User: My target is a DUF6894 domain-containing protein from the Rhizobium/Agrobacterium group: MARYFFDLINGDGPVRDNEGQEISTREEISREVSRILSDIAREEFPERGKGAISIEVRNEHGQPVFTGRLSFQTQWHDEPEL

The starting binder is a nanobody: QVQLQESGGGLVQPGSSLRLSCAASGFYIKYFDLHWVRQAPGKGPEWVSIISPDGDEINYATSVKGRFSISRDNPSKTLYLQMNSLRPEDSAVYYCARRRRSNRGIDLDRLPKYRGQGTQVTVSS

Computed backbone of the complex, before any changes:
Amino acid sequence: MARYFFDLINGDGPVRDNEGQEISTREEISREVSRILSDIAREEFPERGKGAISIEVRNEHGQPVFTGRLSFQTQWHDEPEL
Amino acid sequence: QVQLQESGGGLVQPGSSLRLSCAASGFYIKYFDLHWVRQAPGKGPEWVSIISPDGDEINYATSVKGRFSISRDNPSKTLYLQMNSLRPEDSAVYYCARRRRSNRGIDLDRLPKYRGQGTQVTVSS
Repeated sequence: MARYFFDLINGDGPVRDNEGQEISTREEISREVSRILSDIAREEFPERGKGAISIEVRNEHGQPVFTGRLSFQTQWHDEPEL
Repeated sequence: QVQLQESGGGLVQPGSSLRLSCAASGFYIKYFDLHWVRQAPGKGPEWVSIISPDGDEINYATSVKGRFSISRDNPSKTLYLQMNSLRPEDSAVYYCARRRRSNRGIDLDRLPKYRGQGTQVTVSS
């Protein structure tokens, strides 16, 4: 078990995770990143037409070990005339 | 689901102190600015104070600076407002709210979208 730090990155700047979490496996790191991305995107998607969010995971030595990225976009299409 | 719940309000005399608490759940509070907004009857919302995700940036409205102190405890998912030297004009419903750092515009004409139900503070002799 080691401590990992999950930094949030979006278009306006990073939010560093100074708290961190104790995690035992690489699979749990991946699952936690997915949970965080899904949680943030659920609230941001209705308010924007497009965007991207990333989570960068650092170990205790500050080294990047995992990255997750979620992007979204929407587009209206013209209605055909008849 | 985002939930915020304020507590600690009450009826007090001028010059008294109160400590408000806000319990947060359903989101990762460590990524958000947290803030207090208040609204007195018949008036628009007034921003009170804001604290950054790690607590290193703190700002107050001029009307409360030097009397109020905001703090947060991310492990317990709790936001606090220590209110000292209370005045009758501090009487309002106090809401805790969250804001992402990228959303810098605070709409002073309405209460924040992500807020609690509020706790009443009444300061009268």

How does it sit on the target?

Model: All structures and binding changes here are computed predictions, not laboratory measurements. Numbering runs sequentially along each chain, without an antibody scheme.

In CDR1, Tyr31 lies against the target's hydrophobic Leu8, Val15 and Ile36, Tyr28 rests on a target helix, and Lys30 pairs with target Asp17. In CDR2, Pro53 and Asp54 meet a target loop at Val15 and Asn18. In CDR3, Arg98, Arg100 and Lys113 form salt bridges with the target's helical Glu43, Glu44 and Glu47, respectively. Each step mutates the parent sequence, meaning the best binder so far.

User: Is Tyr28Phe/Lys113Val a predicted gain, loss or neutral change for binding?

Model: A predicted loss. Phe28 still lies against target Ile36 and Asp39 but lacks the hydroxyl that bonded to Glu32, and Val113 gives up the salt bridge to target Glu47. Either loss could be responsible, and the parent sequence stays.

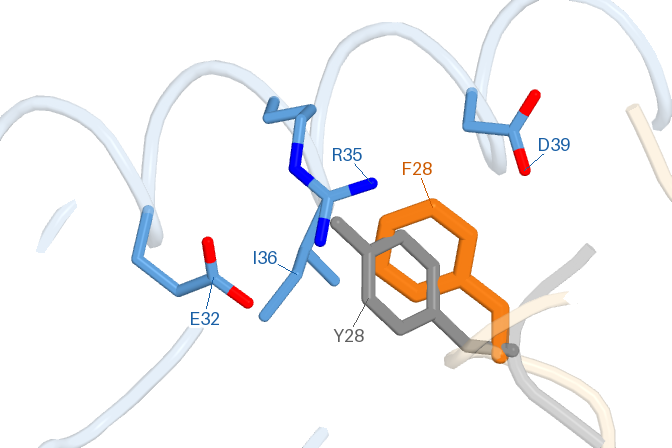
Tyr28Phe is shown with the old side chain gray, the new one orange, and target Glu32, Arg35, Ile36 and Asp39 blue. Each close-up shows one of several predicted models, with close polar atoms joined by dashes; the text goes by what most predictions agree on, which may be fewer bonds.

User: Is the nanobody expected to bind better with Tyr28Phe/Phe32Met?

Model: No, it is expected to bind worse. Phe28 keeps target Ile36 but loses Glu32 and Asp39, while residue 32 only grazes target Glu43 before and after. The missing hydroxyl is again a suspect, though neither step isolates it.

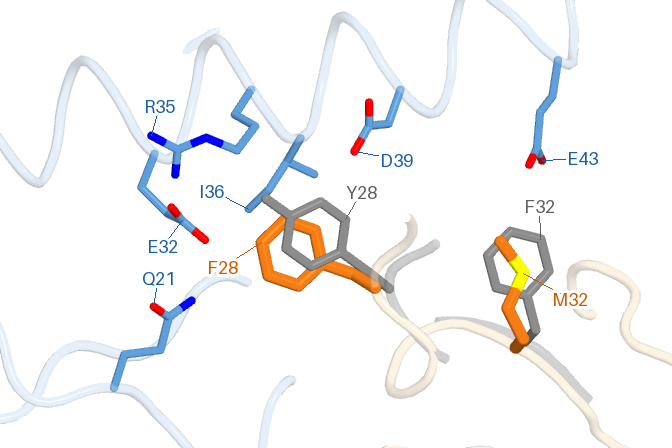
Tyr28Phe/Phe32Met is shown near target Glu32, Ile36, Asp39 and Glu43.

User: How would you characterise the modelled effect of Tyr31Val/Arg98Ile?

Model: Strongly unfavourable, with no reliable placement predicted for the binder. Tyr31 covers the hydrophobic patch and hydrogen-bonds to the backbone of target Phe6, which valine's short, nonpolar side chain cannot do. Isoleucine likewise cannot replace Arg98's salt bridge to target Glu43.

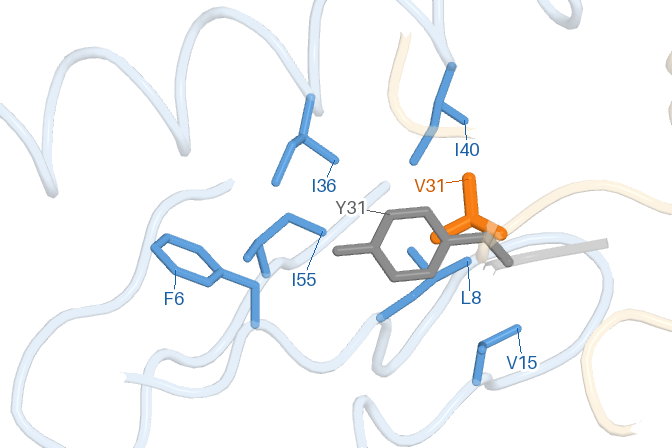
Tyr31Val is shown with target Phe6, Leu8, Val15 and Ile36.

User: Is the predicted effect of Tyr28Ala/Arg101Ser on affinity positive, negative or null?

Model: Negative in the prediction. Ala28 gives up target Glu32 and Ile36 and scarcely reaches Asp39. Arg101 only brushes target Val15, and serine finds no lasting partner, so the lost ring seems the likelier cause. A new salt bridge from Arg98 to target Asp39 does not rescue the design.

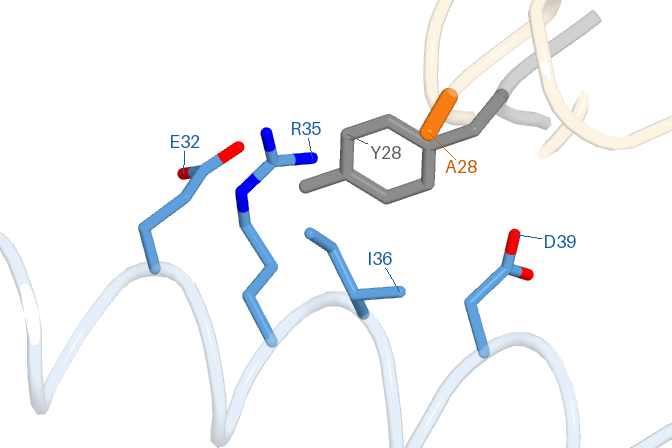
Tyr28Ala is shown beside target Glu32, Arg35, Ile36 and Asp39.

User: Would you label Phe32Tyr/Asp54Gln a gain, a loss or neutral?

Model: A predicted gain, and both mutations enter the parent sequence. Where Phe32 hardly meets target Glu43, tyrosine's hydroxyl forms a hydrogen bond. Gln54 trades aspartate's hydrogen bond to target Asn18 for one to the backbone of Arg16, while resting against Asn18. A longer, neutral side chain may suit this acidic loop, but the credit cannot be divided between the mutations.

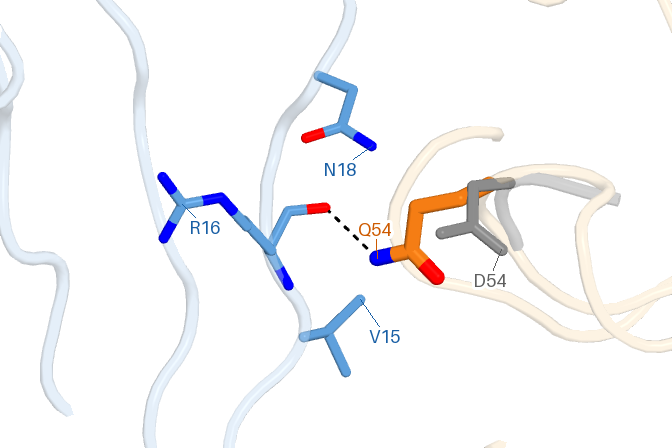
Asp54Gln is shown with target Val15, Arg16 and Asn18.

User: Does Tyr31Trp/Tyr32Trp improve predicted binding?

Model: No, predicted binding is far worse. Trp31 keeps tyrosine's contacts, including the bond to the target's Phe6 backbone. Trp32 exchanges the hydrogen bond to target Glu43 for packing against Asp39, Ile40 and Glu43. The contacts do not explain so large a drop, though the bulkier rings may fit poorly.

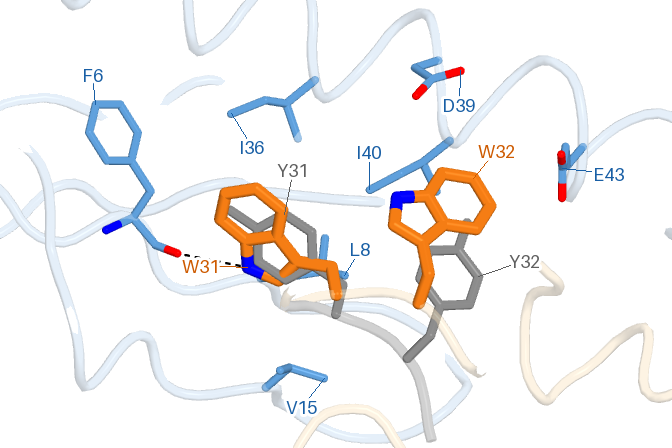
Tyr31Trp/Tyr32Trp is shown among target Phe6, Leu8, Val15, Asp39, Ile40 and Glu43.

User: What effect is Tyr28Leu/Tyr32His expected to have?

Model: An unfavourable one: modelled binding suffers. His32 preserves the hydrogen bond to target Glu43. Leu28 sits against target Ile36, Asp39 and Ile40 but cannot bond to Glu32, suggesting that hydrophobic contact alone does not replace tyrosine here.

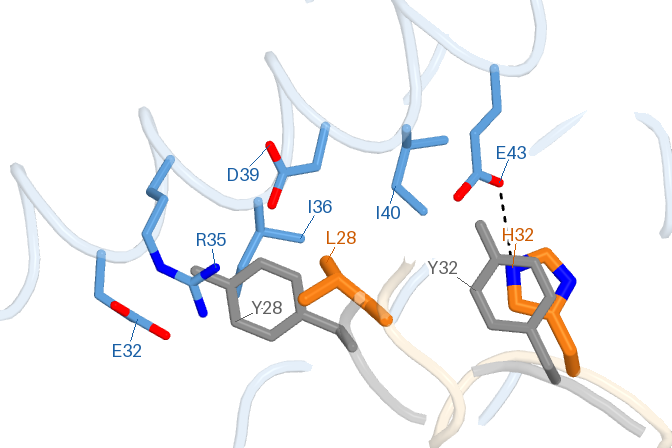
Tyr28Leu/Tyr32His is shown along target Glu32, Ile36, Asp39, Ile40 and Glu43.

User: Is Tyr28Asp/Arg100Trp positive, negative or null for computed affinity?

Model: Strongly negative, and the prediction settles on no dependable complex. Aspartate would put a negative charge where Tyr28 meets target Glu32 and Asp39, and tryptophan removes the charge that pairs with target Glu44. Both plausibly make a poorer match to this acidic surface.

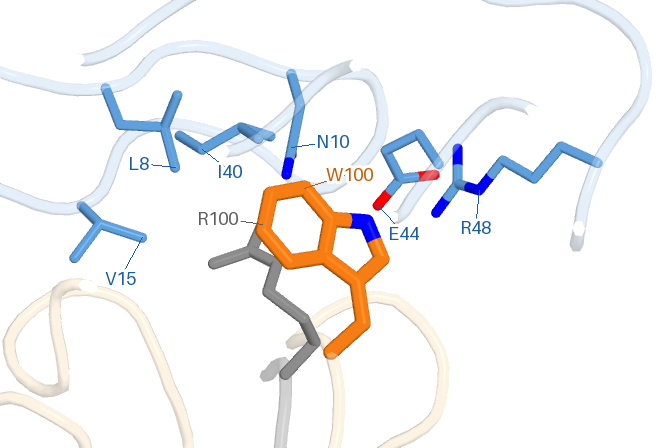
Arg100Trp is shown with target Leu8, Asn10, Ile40, Glu44 and Arg48.

User: Does Pro53Leu/Arg98Asn count as a gain, a loss or neutral?

Model: A loss in predicted binding. Leu53 touches target Val15 as proline does. Asn98, shorter and uncharged, loses the salt bridge to target Glu43, and the binder's Tyr32 also lets go of that glutamate. This points toward position 98 without clearing the leucine.

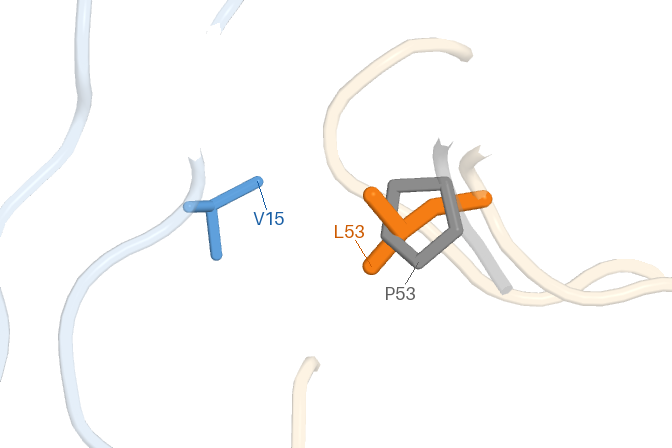
Pro53Leu is shown next to target Val15.

User: Should the nanobody bind better with Arg100Lys/Arg101Thr?

Model: Yes, it is predicted to bind better, and both mutations join the parent sequence. Lys100 stays against target Glu44 but moves its salt bridge from Glu44 to Glu47. Whereas Arg101 merely skims target Val15, Thr101 nestles against Leu8 and hydrogen-bonds to Asn10 and Glu44 through both side chain and backbone. Threonine's methyl and hydroxyl seem suited to this partly polar site, although both mutations may contribute. The gain comes despite Tyr32 losing its bond to target Glu43.

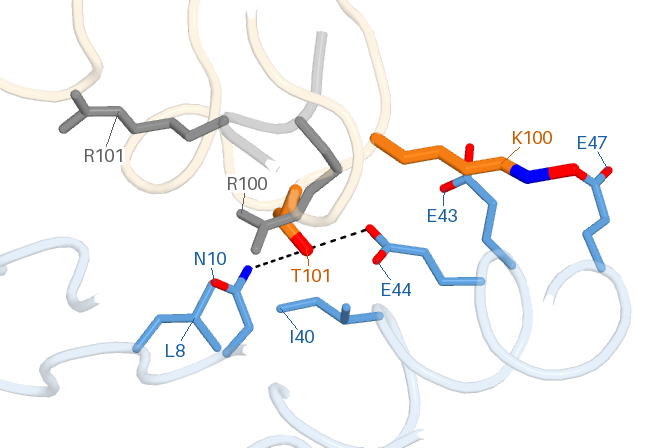
Arg100Lys/Arg101Thr is shown near target Leu8, Asn10, Glu44 and Glu47, with the old binder laid onto the new pose.

User: How does Tyr31Pro/Arg98Tyr affect modelled binding?

Model: Very unfavourably, leaving no trustworthy predicted arrangement. Proline cannot reproduce Tyr31's reach across the hydrophobic patch to target Phe6, and it may distort CDR1. Tyr98 lacks the positive charge that arginine offers target Glu43.

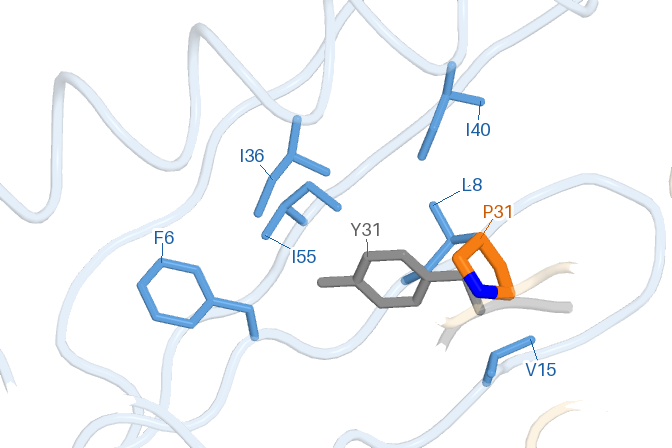
Tyr31Pro is shown with target Phe6, Leu8, Val15 and Ile36.

User: Which way, if any, does Tyr28Asn/Tyr32Arg move predicted affinity?

Model: Predicted affinity falls sharply, and the binder's position becomes uncertain. In the current parent sequence, Tyr28 leans on target Ile36 and Asp39, while Tyr32 only skirts Ile40, Glu43 and Glu44. Removing both rings may cost packing or loop shape, but there are no reliable new contacts to judge by.

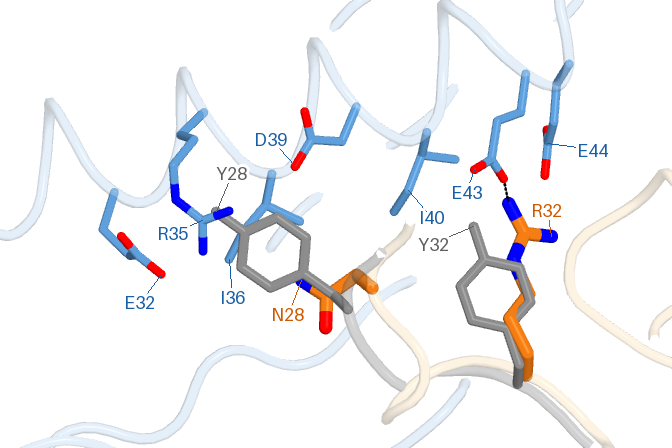
Tyr28Asn/Tyr32Arg is shown with target Ile36, Asp39, Ile40, Glu43 and Glu44.

User: Gain, loss or neutral for Tyr31Met/Thr101Ser?

Model: A large predicted loss, with no convincing binding geometry. Methionine is hydrophobic but cannot donate Tyr31's hydrogen bond to target Phe6. Serine keeps a hydroxyl but lacks the methyl that probably helps Thr101 meet target Leu8.

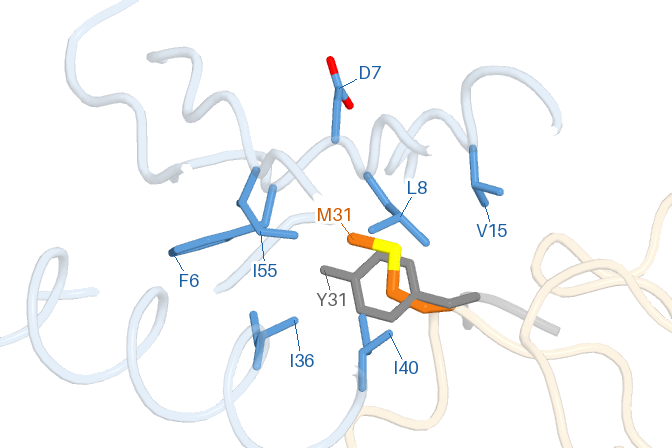
Tyr31Met is shown with target Phe6, Leu8, Val15 and Ile36.

User: Is binding expected to be better with Tyr28Asn/Ser102Thr?

Model: No, it is expected to be much worse. Asn28 makes only glancing contact with target Arg35 and Ile36, in place of the ring's packing on Ile36 and Asp39. Thr102 bonds to target Glu44 through its backbone, where serine uses its side chain. A new bond from Tyr32 to that glutamate does not compensate.

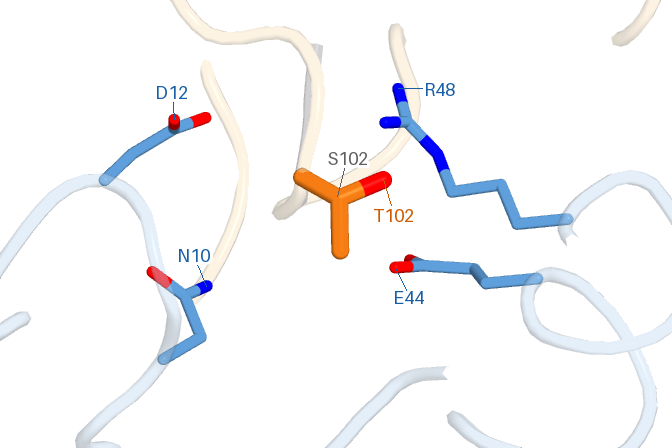
Ser102Thr is shown beside target Asn10, Asp12, Glu44 and Arg48.

User: How would you describe the effect of Asn103Ser/Arg104Ile?

Model: Unfavourable for predicted binding. Both original CDR3 residues lightly touch target Asp12, with Arg104 also near Val15, and neither replacement holds a contact. The binder's Thr101 loses its packing on target Leu8 and its side-chain bond to Asn10, so these neighbours may help position it.

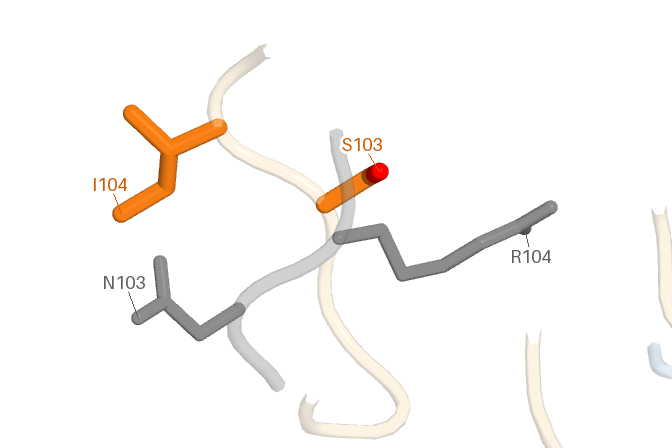
Asn103Ser/Arg104Ile is shown with the old binder laid onto the new pose and no target residue close enough to draw.

User: Is the computed effect of Thr101Arg/Ser102His positive, negative or null?

Model: Negative for computed affinity. Arg101 hovers by the target loop without threonine's hold on Leu8, Asn10 and Glu44. His102 leaves target Glu44 to bond with Asp12 and lie against Arg48, and Lys113 loses its salt bridge to target Glu47. The new contacts apparently do not repay those lost.

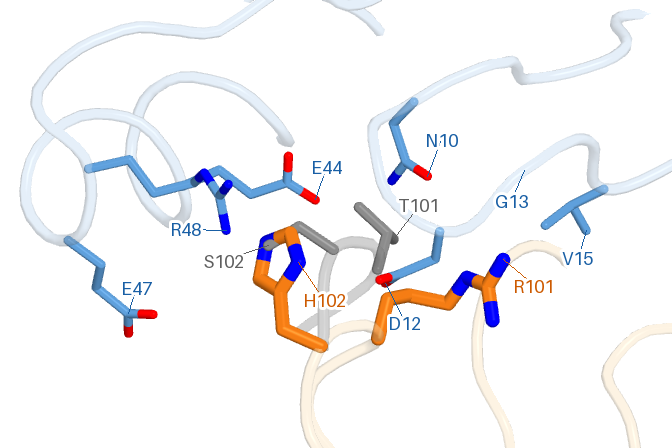
Thr101Arg/Ser102His is shown among target Asn10, Asp12, Glu44, Glu47 and Arg48.

User: Is Gln54Ser/Lys100Arg a gain, a loss or neutral?

Model: A large predicted loss. Ser54 no longer reaches the backbone of target Arg16. Arg100 forms salt bridges with target Glu44 and Glu47, yet Thr101 loses its packing on target Leu8, its side-chain bond to Asn10 and its backbone bond to Glu44. The larger arginine may unsettle its neighbour, though the shortened residue 54 could matter as much.

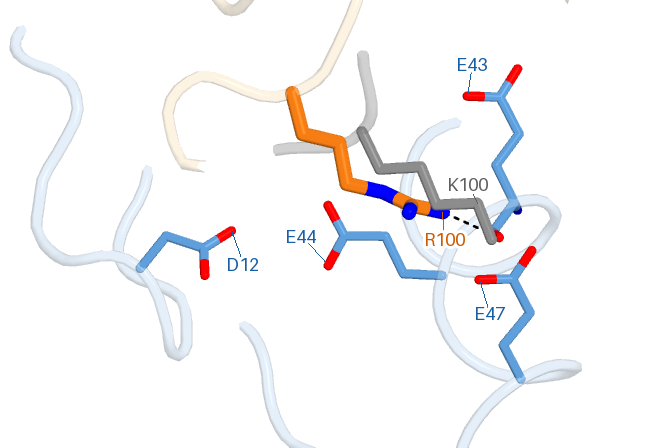
Lys100Arg is shown with target Asp12, Glu43, Glu44 and Glu47.

User: Which design comes out best overall?

Model: The one carrying Phe32Tyr/Asp54Gln/Arg100Lys/Arg101Thr. It is predicted to bind far better than the start, with moderate confidence in the modelled interface. Its sequence is: QVQLQESGGGLVQPGSSLRLSCAASGFYIKYYDLHWVRQAPGKGPEWVSIISPQGDEINYATSVKGRFSISRDNPSKTLYLQMNSLRPEDSAVYYCARRKTSNRGIDLDRLPKYRGQGTQVTVSS

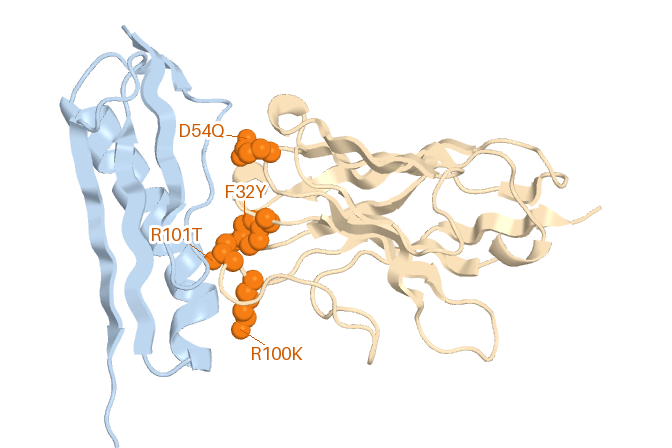
The whole final complex is shown with the target pale blue, the binder pale orange, and side chains that differ from the start as orange spheres.

User: What does this target want from a binder?

Model: The predictions favour tyrosines in CDR1: Tyr31 to cover target Leu8, Val15 and Ile36 and bond to the Phe6 backbone, and Tyr28 to lie on target Ile36 and Asp39. Tyr28's bond to target Glu32 is absent from the final model, so its hydroxyl's role is uncertain. Along the target loop, the favoured design has Lys30 at target Asp17, Pro53 at Val15 and a long, neutral Gln54 reaching the Arg16 backbone.

In CDR3, they favour positive charges facing the target's Glu43, Glu44 and Glu47, supplied by Arg98, Lys100 and Lys113, with hydroxyl bonds from Ser102 and Tyr114. A compact Thr101 links target Leu8, Asn10 and Glu44.

Because the mutations come in pairs, these preferences are inferences. The predictions argue against replacing Tyr28 or Tyr31, crowding CDR1 with tryptophans, removing the charges that face the glutamates, or changing nearby residues in ways that loosen Thr101, even when a new salt bridge appears.